# Side-chain preferences of a minibinder at an MliC protein surface

A glutamate set in a short loop between arginines is the most distinctive residue of the site studied here, on an MliC family protein from Altererythrobacter. The target sequence may represent only one domain of that protein. All structures were predicted and all changes in binding were computed from them; nothing was measured.

Target sequence: MKIVNLFALGVAASLASGCATTDGPGQVSYYDCGTFVLRVTNTGPETIALRREGRLLAELRQVPAASGARYEGEGYTFHSRGIEATYTGLTREAPHQCRRVDHLR

Starting design: GLIRRFKRRGEEIFDEYLRRSGSFDARFQRFRKQFIRLYRRLARAEDEEDEEEIEEIEEELEFLLDFLEYLAREAA

Here is the predicted structure of the unmutated complex.
Amino acid sequence: MKIVNLFALGVAASLASGCATTDGPGQVSYYDCGTFVLRVTNTGPETIALRREGRLLAELRQVPAASGARYEGEGYTFHSRGIEATYTGLTREAPHQCRRVDHLR
Amino acid sequence: GLIRRFKRRGEEIFDEYLRRSGSFDARFQRFRKQFIRLYRRLARAEDEEDEEEIEEIEEELEFLLDFLEYLAREAA
């Protein structure tokens, strides 16, 4: 009978590029979020952990997004596109605009 | 110990930044304050003997000091 509607397209392979080969646990990125540096660790292909000022805040899971990579969980969000990202903490916190800085050492 | 080494390295970076730039601008100040909060948190983690927390904070401190040193070099 029915075709499944997996005609959904294609996920763009708009290329997350290098991350694919280093997606294993432990890949770490740092983002300047204005008043703090956020530490982001890939804990799996579709999961990240966020740490801020020495505390683990949450583990987030990737959700669908029109562009970039978006993660949500435990009331937190992290949405990156290129070197820019938006981070939102627990409820009522305004979004932070962040830029990746782990290459600036 | 280790906290003392982080604190000393931070102070050297701050002195170098001040020497090169003449003042702490707002951007550098924000990261300097994060460094201070972070080494204080390390001291608390050591007092609580929380080994995993100590390890995570050490890694974060190492990056932050590398980044602060980068900012200090760019200040010149």

The design was a helical minibinder of 76 residues. Its helix 2 ran past target D32, T35, F36 and V37 to the loop glutamate, E53. Helix 3 presented acidic residues to target R39 and R51, and aromatic ones to V37, V101 and L104. Each variant was made from the current lead, the best design up to that point, and compared with it. Mutations always refer to the binder.

## The surface around target V37 and E53

The first variant was F31R/R37H/F63M. Binder F31 had rested on target V37, R37 had formed a salt bridge with target E53, and F63 had lain against target Y30, V37, V101, D102 and R105. Predicted binding was far worse than for the starting design. No reliable pose emerged. Removing aromatic cover from V37 and weakening a charge pair could both have contributed.

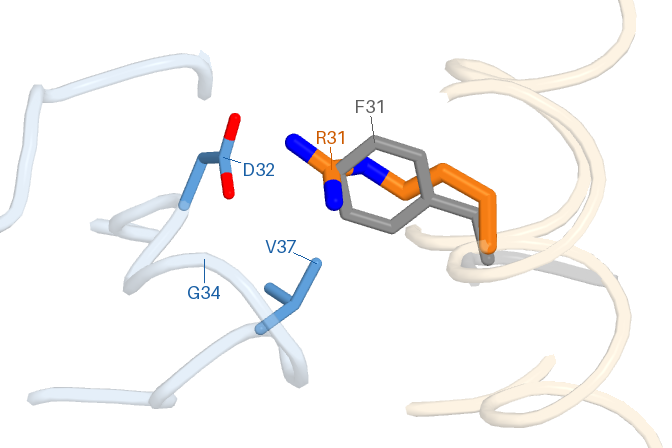
F31R, with the variant laid onto the earlier pose, showing the old side chain in gray, the new one in orange and target D32, G34 and V37 in blue. Here and below, any dashes link polar atoms that lie close in one sampled model; the text goes by what most predictions agree on, which may be fewer bonds.

Q34L/E60T/Y70W altered binder Q34, which touched target F36, V37 and E53 and hydrogen-bonded to the V37 backbone; E60, which bonded to the backbone of target E53 and G54; and Y70, which met target L104. Of the two designs, the current lead was the better predicted binder. The variant could not be placed with confidence. Leucine cannot hydrogen-bond through its side chain and threonine has little reach, but no single mutation could be blamed.

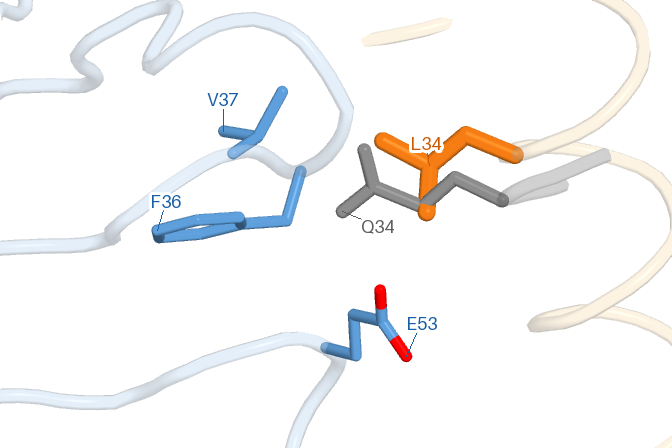
Q34L beside target F36, V37 and E53.

F31I/R41Y/F63Y revisited binder F31 on target V37 and F63 in its broad patch. It also replaced R41, which bonded to the target E53 backbone and lay against G54 and the like-charged R55. This was probably a far worse binder. Its position on the target was uncertain, so crowding by the added hydroxyl at position 63 remained only one possible cause.

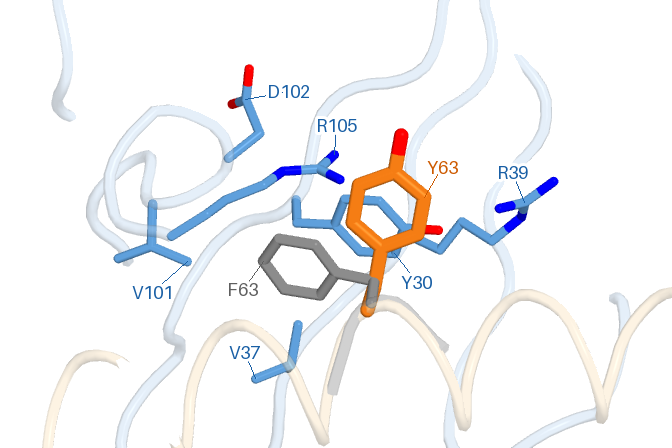
F63Y, with the variant laid onto the earlier pose, among target Y30, V37, R39, V101, D102 and R105.

## The flanking contacts at target T35, L104 and E53

R30K changed the binder arginine that leaned on target T35. The mutation was predicted to make binding far stronger, and the variant became the current lead. Lysine kept the T35 contact, while binder D66 lost its salt bridge to target R105. These contacts did not explain the gain, although the slimmer lysine may have fitted more easily beside the loop.

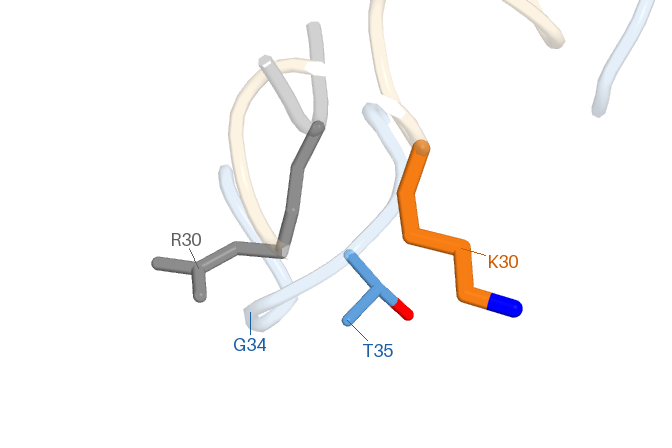
R30K next to target G34 and T35.

Y70L replaced the binder ring that lay on target L104. Against the current lead, the variant was probably a much weaker binder. Leucine made no lasting contact with the target, and a new contact between binder F31 and target G34 did not compensate. The position appeared to need the reach and flat face of a ring.

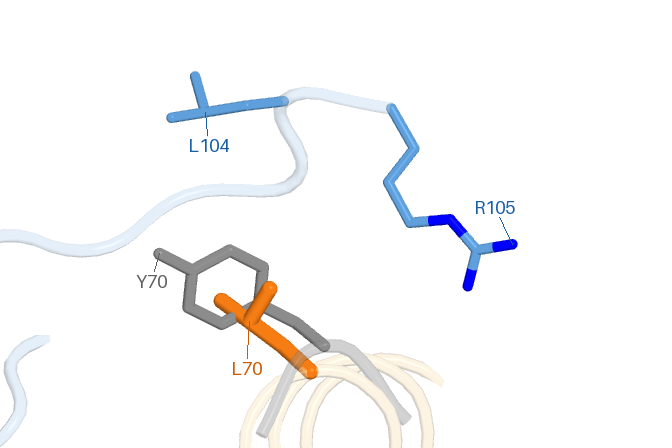
Y70L near target L104 and R105.

L38A shortened the binder leucine that pressed against target E53. Introduced into this lead, it was a large predicted setback for binding. No dependable pose was found, suggesting that in this setting the leucine helped to seat helix 2 against the loop.

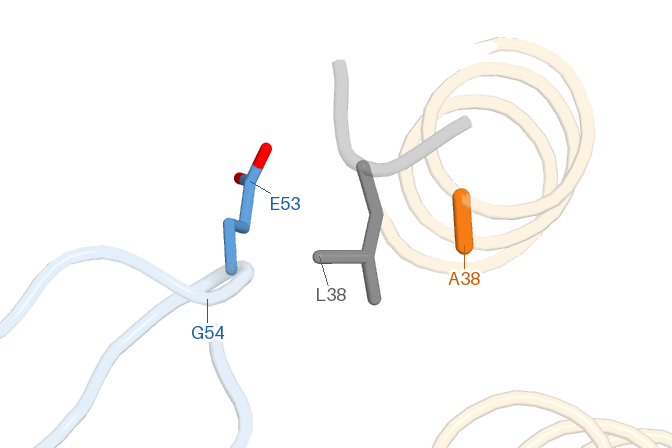
L38A opposite target E53 and G54.

K30R/R37N/Y70R changed the binder's contact with target T35, its salt bridge to target E53 and its ring on target L104. The computed result was worse binding than for the current lead. R30 still touched T35, N37 offered E53 a neutral hydrogen bond in place of the charge pair, and R70 only grazed target V101. Each could have cost something, particularly as R30 undid the earlier gain.

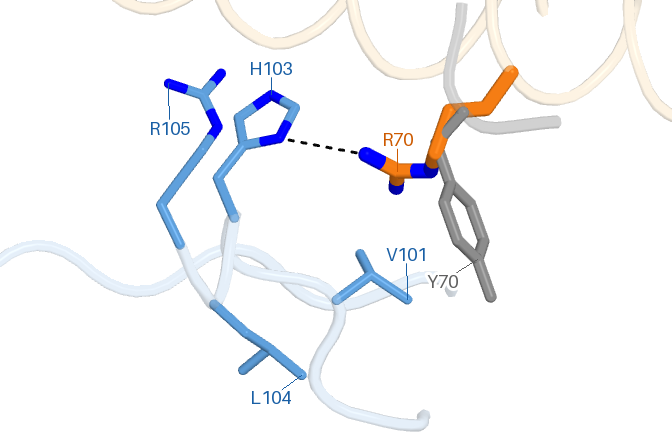
Y70R near target V101, H103, L104 and R105.

## Helix 2 and its surroundings

K7R/F31L/L38A combined a mutation in helix 1, which had no stable target contact, with changes to binder F31, now against target T35, F36 and V37, and L38, against target E53. Of the two designs, the variant was by far the better predicted binder, and all three mutations were carried forward. R7 remained out of contact, L31 kept T35 and F36 but left V37, and A38 still touched E53. In helix 3, I57 gained target G54 and F63 gained L104, while E60 lost its packing against R39. Because L38A alone had been damaging, its effect seemed to depend on context. Shrinking positions 31 and 38 together may have let the helices settle differently, though K7R could also have played a part.

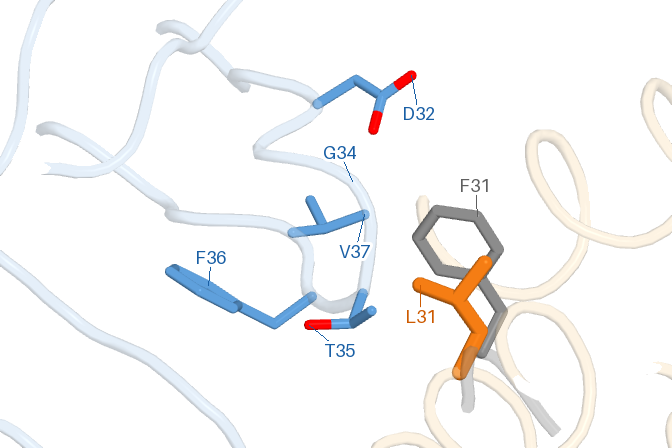
F31L beside target D32, G34, T35, F36 and V37.

Q34S/Y39A/E49G shortened binder Q34, with its bond to the target V37 backbone, and changed binder Y39 and E49, neither of which consistently touched the target. It was probably a far worse binder than the current lead. The complex was too uncertain to interpret. Beyond any loss at position 34, removing a large helix residue and placing glycine in a loop might have loosened the binder's own fold.

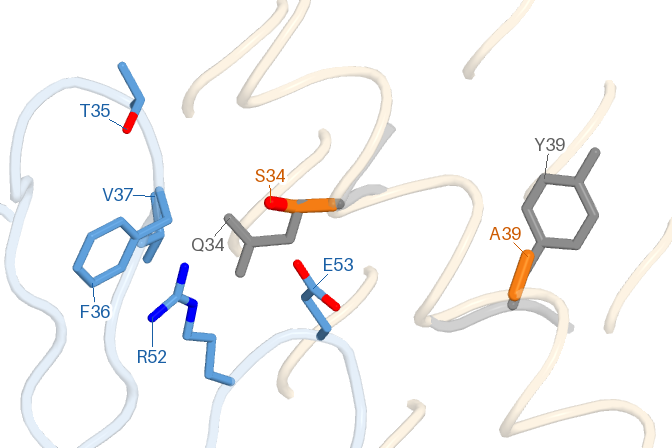
Q34S and Y39A, with the variant laid onto the earlier pose, near target T35, F36, V37, R52 and E53.

R4E reversed a charge in helix 1, at a position with no persistent target contact. It was predicted to render the binder far less potent. E4 also stayed clear of the target. Binder F63 lost target L104, while E56 gained a salt bridge to target R51 and E60 a contact with target E53. These shifts gave no clear explanation, and an indirect effect on the binder's fold or charge balance was possible.

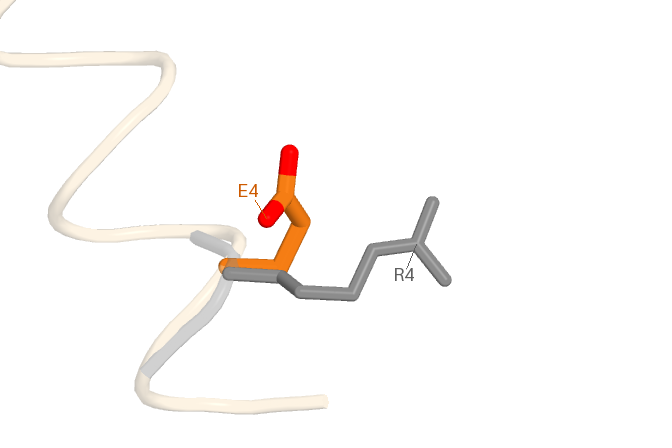
R4E, with no target residue close enough to be drawn.

## The target loop at E53 and G54

A38S added a hydroxyl to the binder alanine that touched target E53. The variant was probably as good a binder as the current lead, which was retained. Serine exchanged that contact for a hydrogen bond to the backbone of target G54, apparently an even trade.

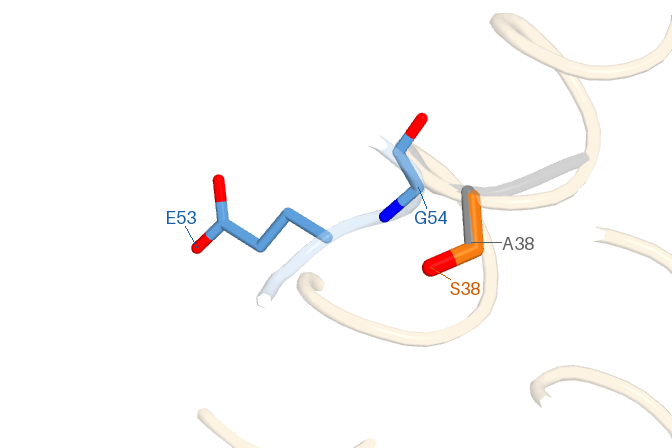
A38S beside target E53 and G54.

R27N/A38H/E60Q changed binder R27, which formed a salt bridge with target D32 and bonded to the G34 backbone; A38, against target E53; and E60, bonded to the backbone of target E53 and G54. Together the mutations were a major setback for modelled binding. No trustworthy pose resulted. The lost charges and the added bulk beside the loop were all plausible causes.

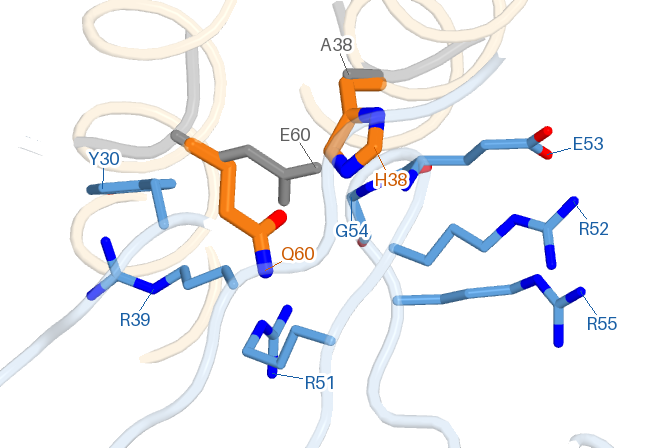
E60Q and A38H, with the variant laid onto the earlier pose, near target R39, R51, E53, G54 and R55.

Q34S was next made alone, replacing the glutamine that touched target F36, V37 and E53. Predicted binding was worse than for the current lead. Serine kept F36 and E53 and hydrogen-bonded to the latter, and binder E60 gained target R51. However, both the packing on V37 and the bond to its backbone disappeared, presumably because serine was too short.

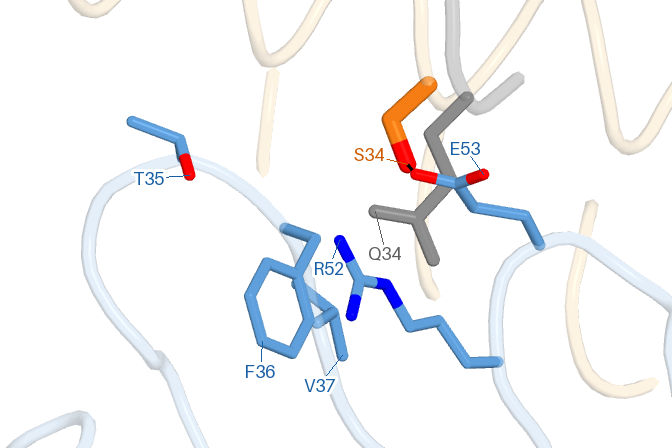
Q34S among target T35, F36, V37, R52 and E53.

Q34S/R41G/A43E joined the same mutation to changes at binder A43, which had no regular target contact, and R41, which formed a salt bridge and a backbone hydrogen bond with target E53 but lay close to target R55. Of the two designs, the variant was the better predicted binder, and it became the current lead. S34 behaved as before, G41 merely brushed target G54, and E43 made no stable contact. Binder E60 and F63 regained target R39 and R105 respectively, while R27 lost packing on G34, and F63 and F67 lost L104. Since Q34S alone had been unfavorable, the gain presumably required R41G, A43E or both. Relief of the repulsion between binder R41 and target R55 was one reasonable explanation.

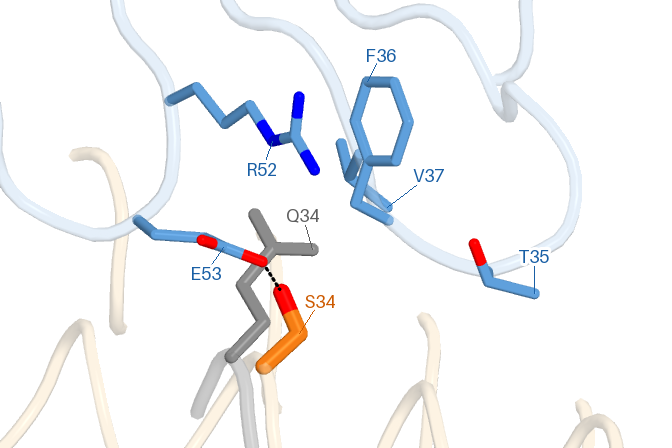
Q34S, within the triple mutant, near target T35, F36, V37, R52 and E53.

## Where the two helices meet the target

S34H/F63Y/F67G altered binder S34, on target F36 and E53; F63, across target Y30, V37, V101, D102 and R105; and F67, on target D32, V37 and V101. The variant was probably a far worse binder. It lacked a well-defined pose. Glycine removed a ring from the hydrophobic patch and may have weakened helix 3, but its effect could not be separated from the others.

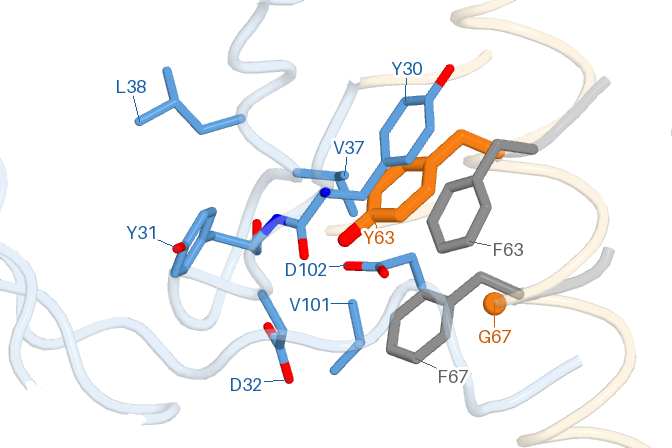
F63Y and F67G, with the variant laid onto the earlier pose, near target Y30, D32, V37, V101 and D102.

K30V/S34W/A38E changed binder K30, on target T35, and the small residues S34 and A38 beside target E53. It was predicted to make binding far weaker. W34 reached target V37 and E53, but V30 and E38 made only glancing contacts. Binder L31 lost target T35 and F36, and binder E53 lost its salt bridge to target R51, although E56 gained one and E59 engaged target Y30. Tryptophan may have displaced helix 2, and E38 may have been repelled by target E53.

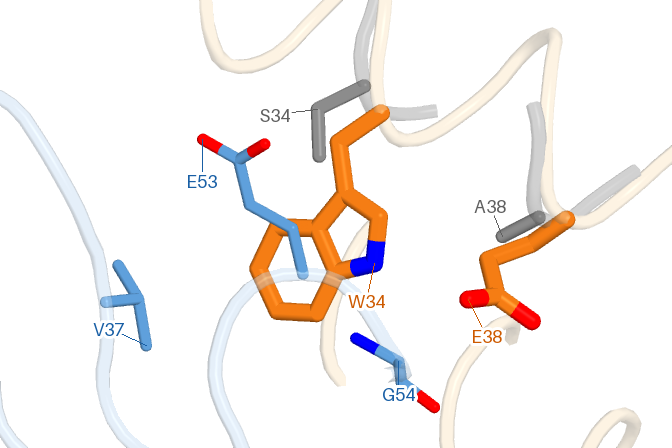
S34W and A38E, with the old binder laid onto the new pose, near target V37, E53 and G54.

## The interface as a whole

The best design carried K7R/R30K/F31L/Q34S/L38A/R41G/A43E. It had a confidently modelled interface and was predicted to bind far better than the starting design.

Final design: GLIRRFRRRGEEIFDEYLRRSGSFDARFQKLRKSFIRAYRGLERAEDEEDEEEIEEIEEELEFLLDFLEYLAREAA

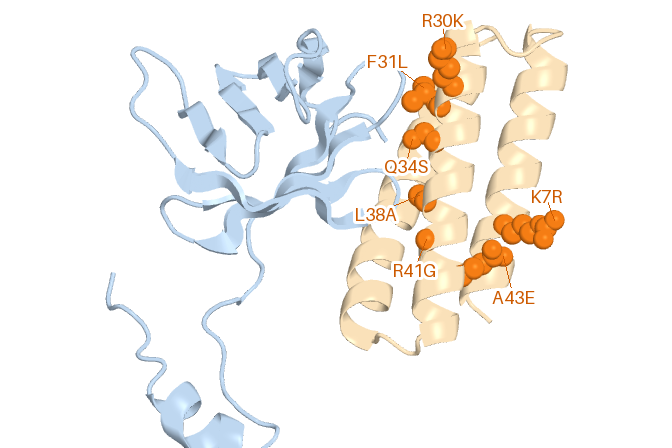
The final complex, with the target in pale blue, the binder in pale orange and the side chains that differ from the start as orange spheres.

On helix 3, the predictions favored an aromatic face, with F63 and F67 over target V37 and V101, supported by L64, and Y70 on target L104. Of these, only Y70 was changed alone, and leucine was a poor substitute. Acidic side chains complemented the target's arginines: binder E53 paired with R51, E56 and E59 with R39, and D66 with R105, while E60 bonded to the loop backbone.

On helix 2, the predictions favored arginines at positions 27 and 37 opposite target D32 and E53, lysine over arginine at position 30, and leucine at 31 against target T35 and F36. Small residues at 34, 38 and 41 suited the target loop, but only in combination, since Q34S and L38A each lowered predicted binding alone. The changes to avoid, mostly inferred from combined mutations, were stripping rings from helix 3, returning bulk to positions 34 and 38 once they were small, and placing an acid at 38 beside target E53. Even away from the interface, reversing the charge of R4 was strongly disfavored.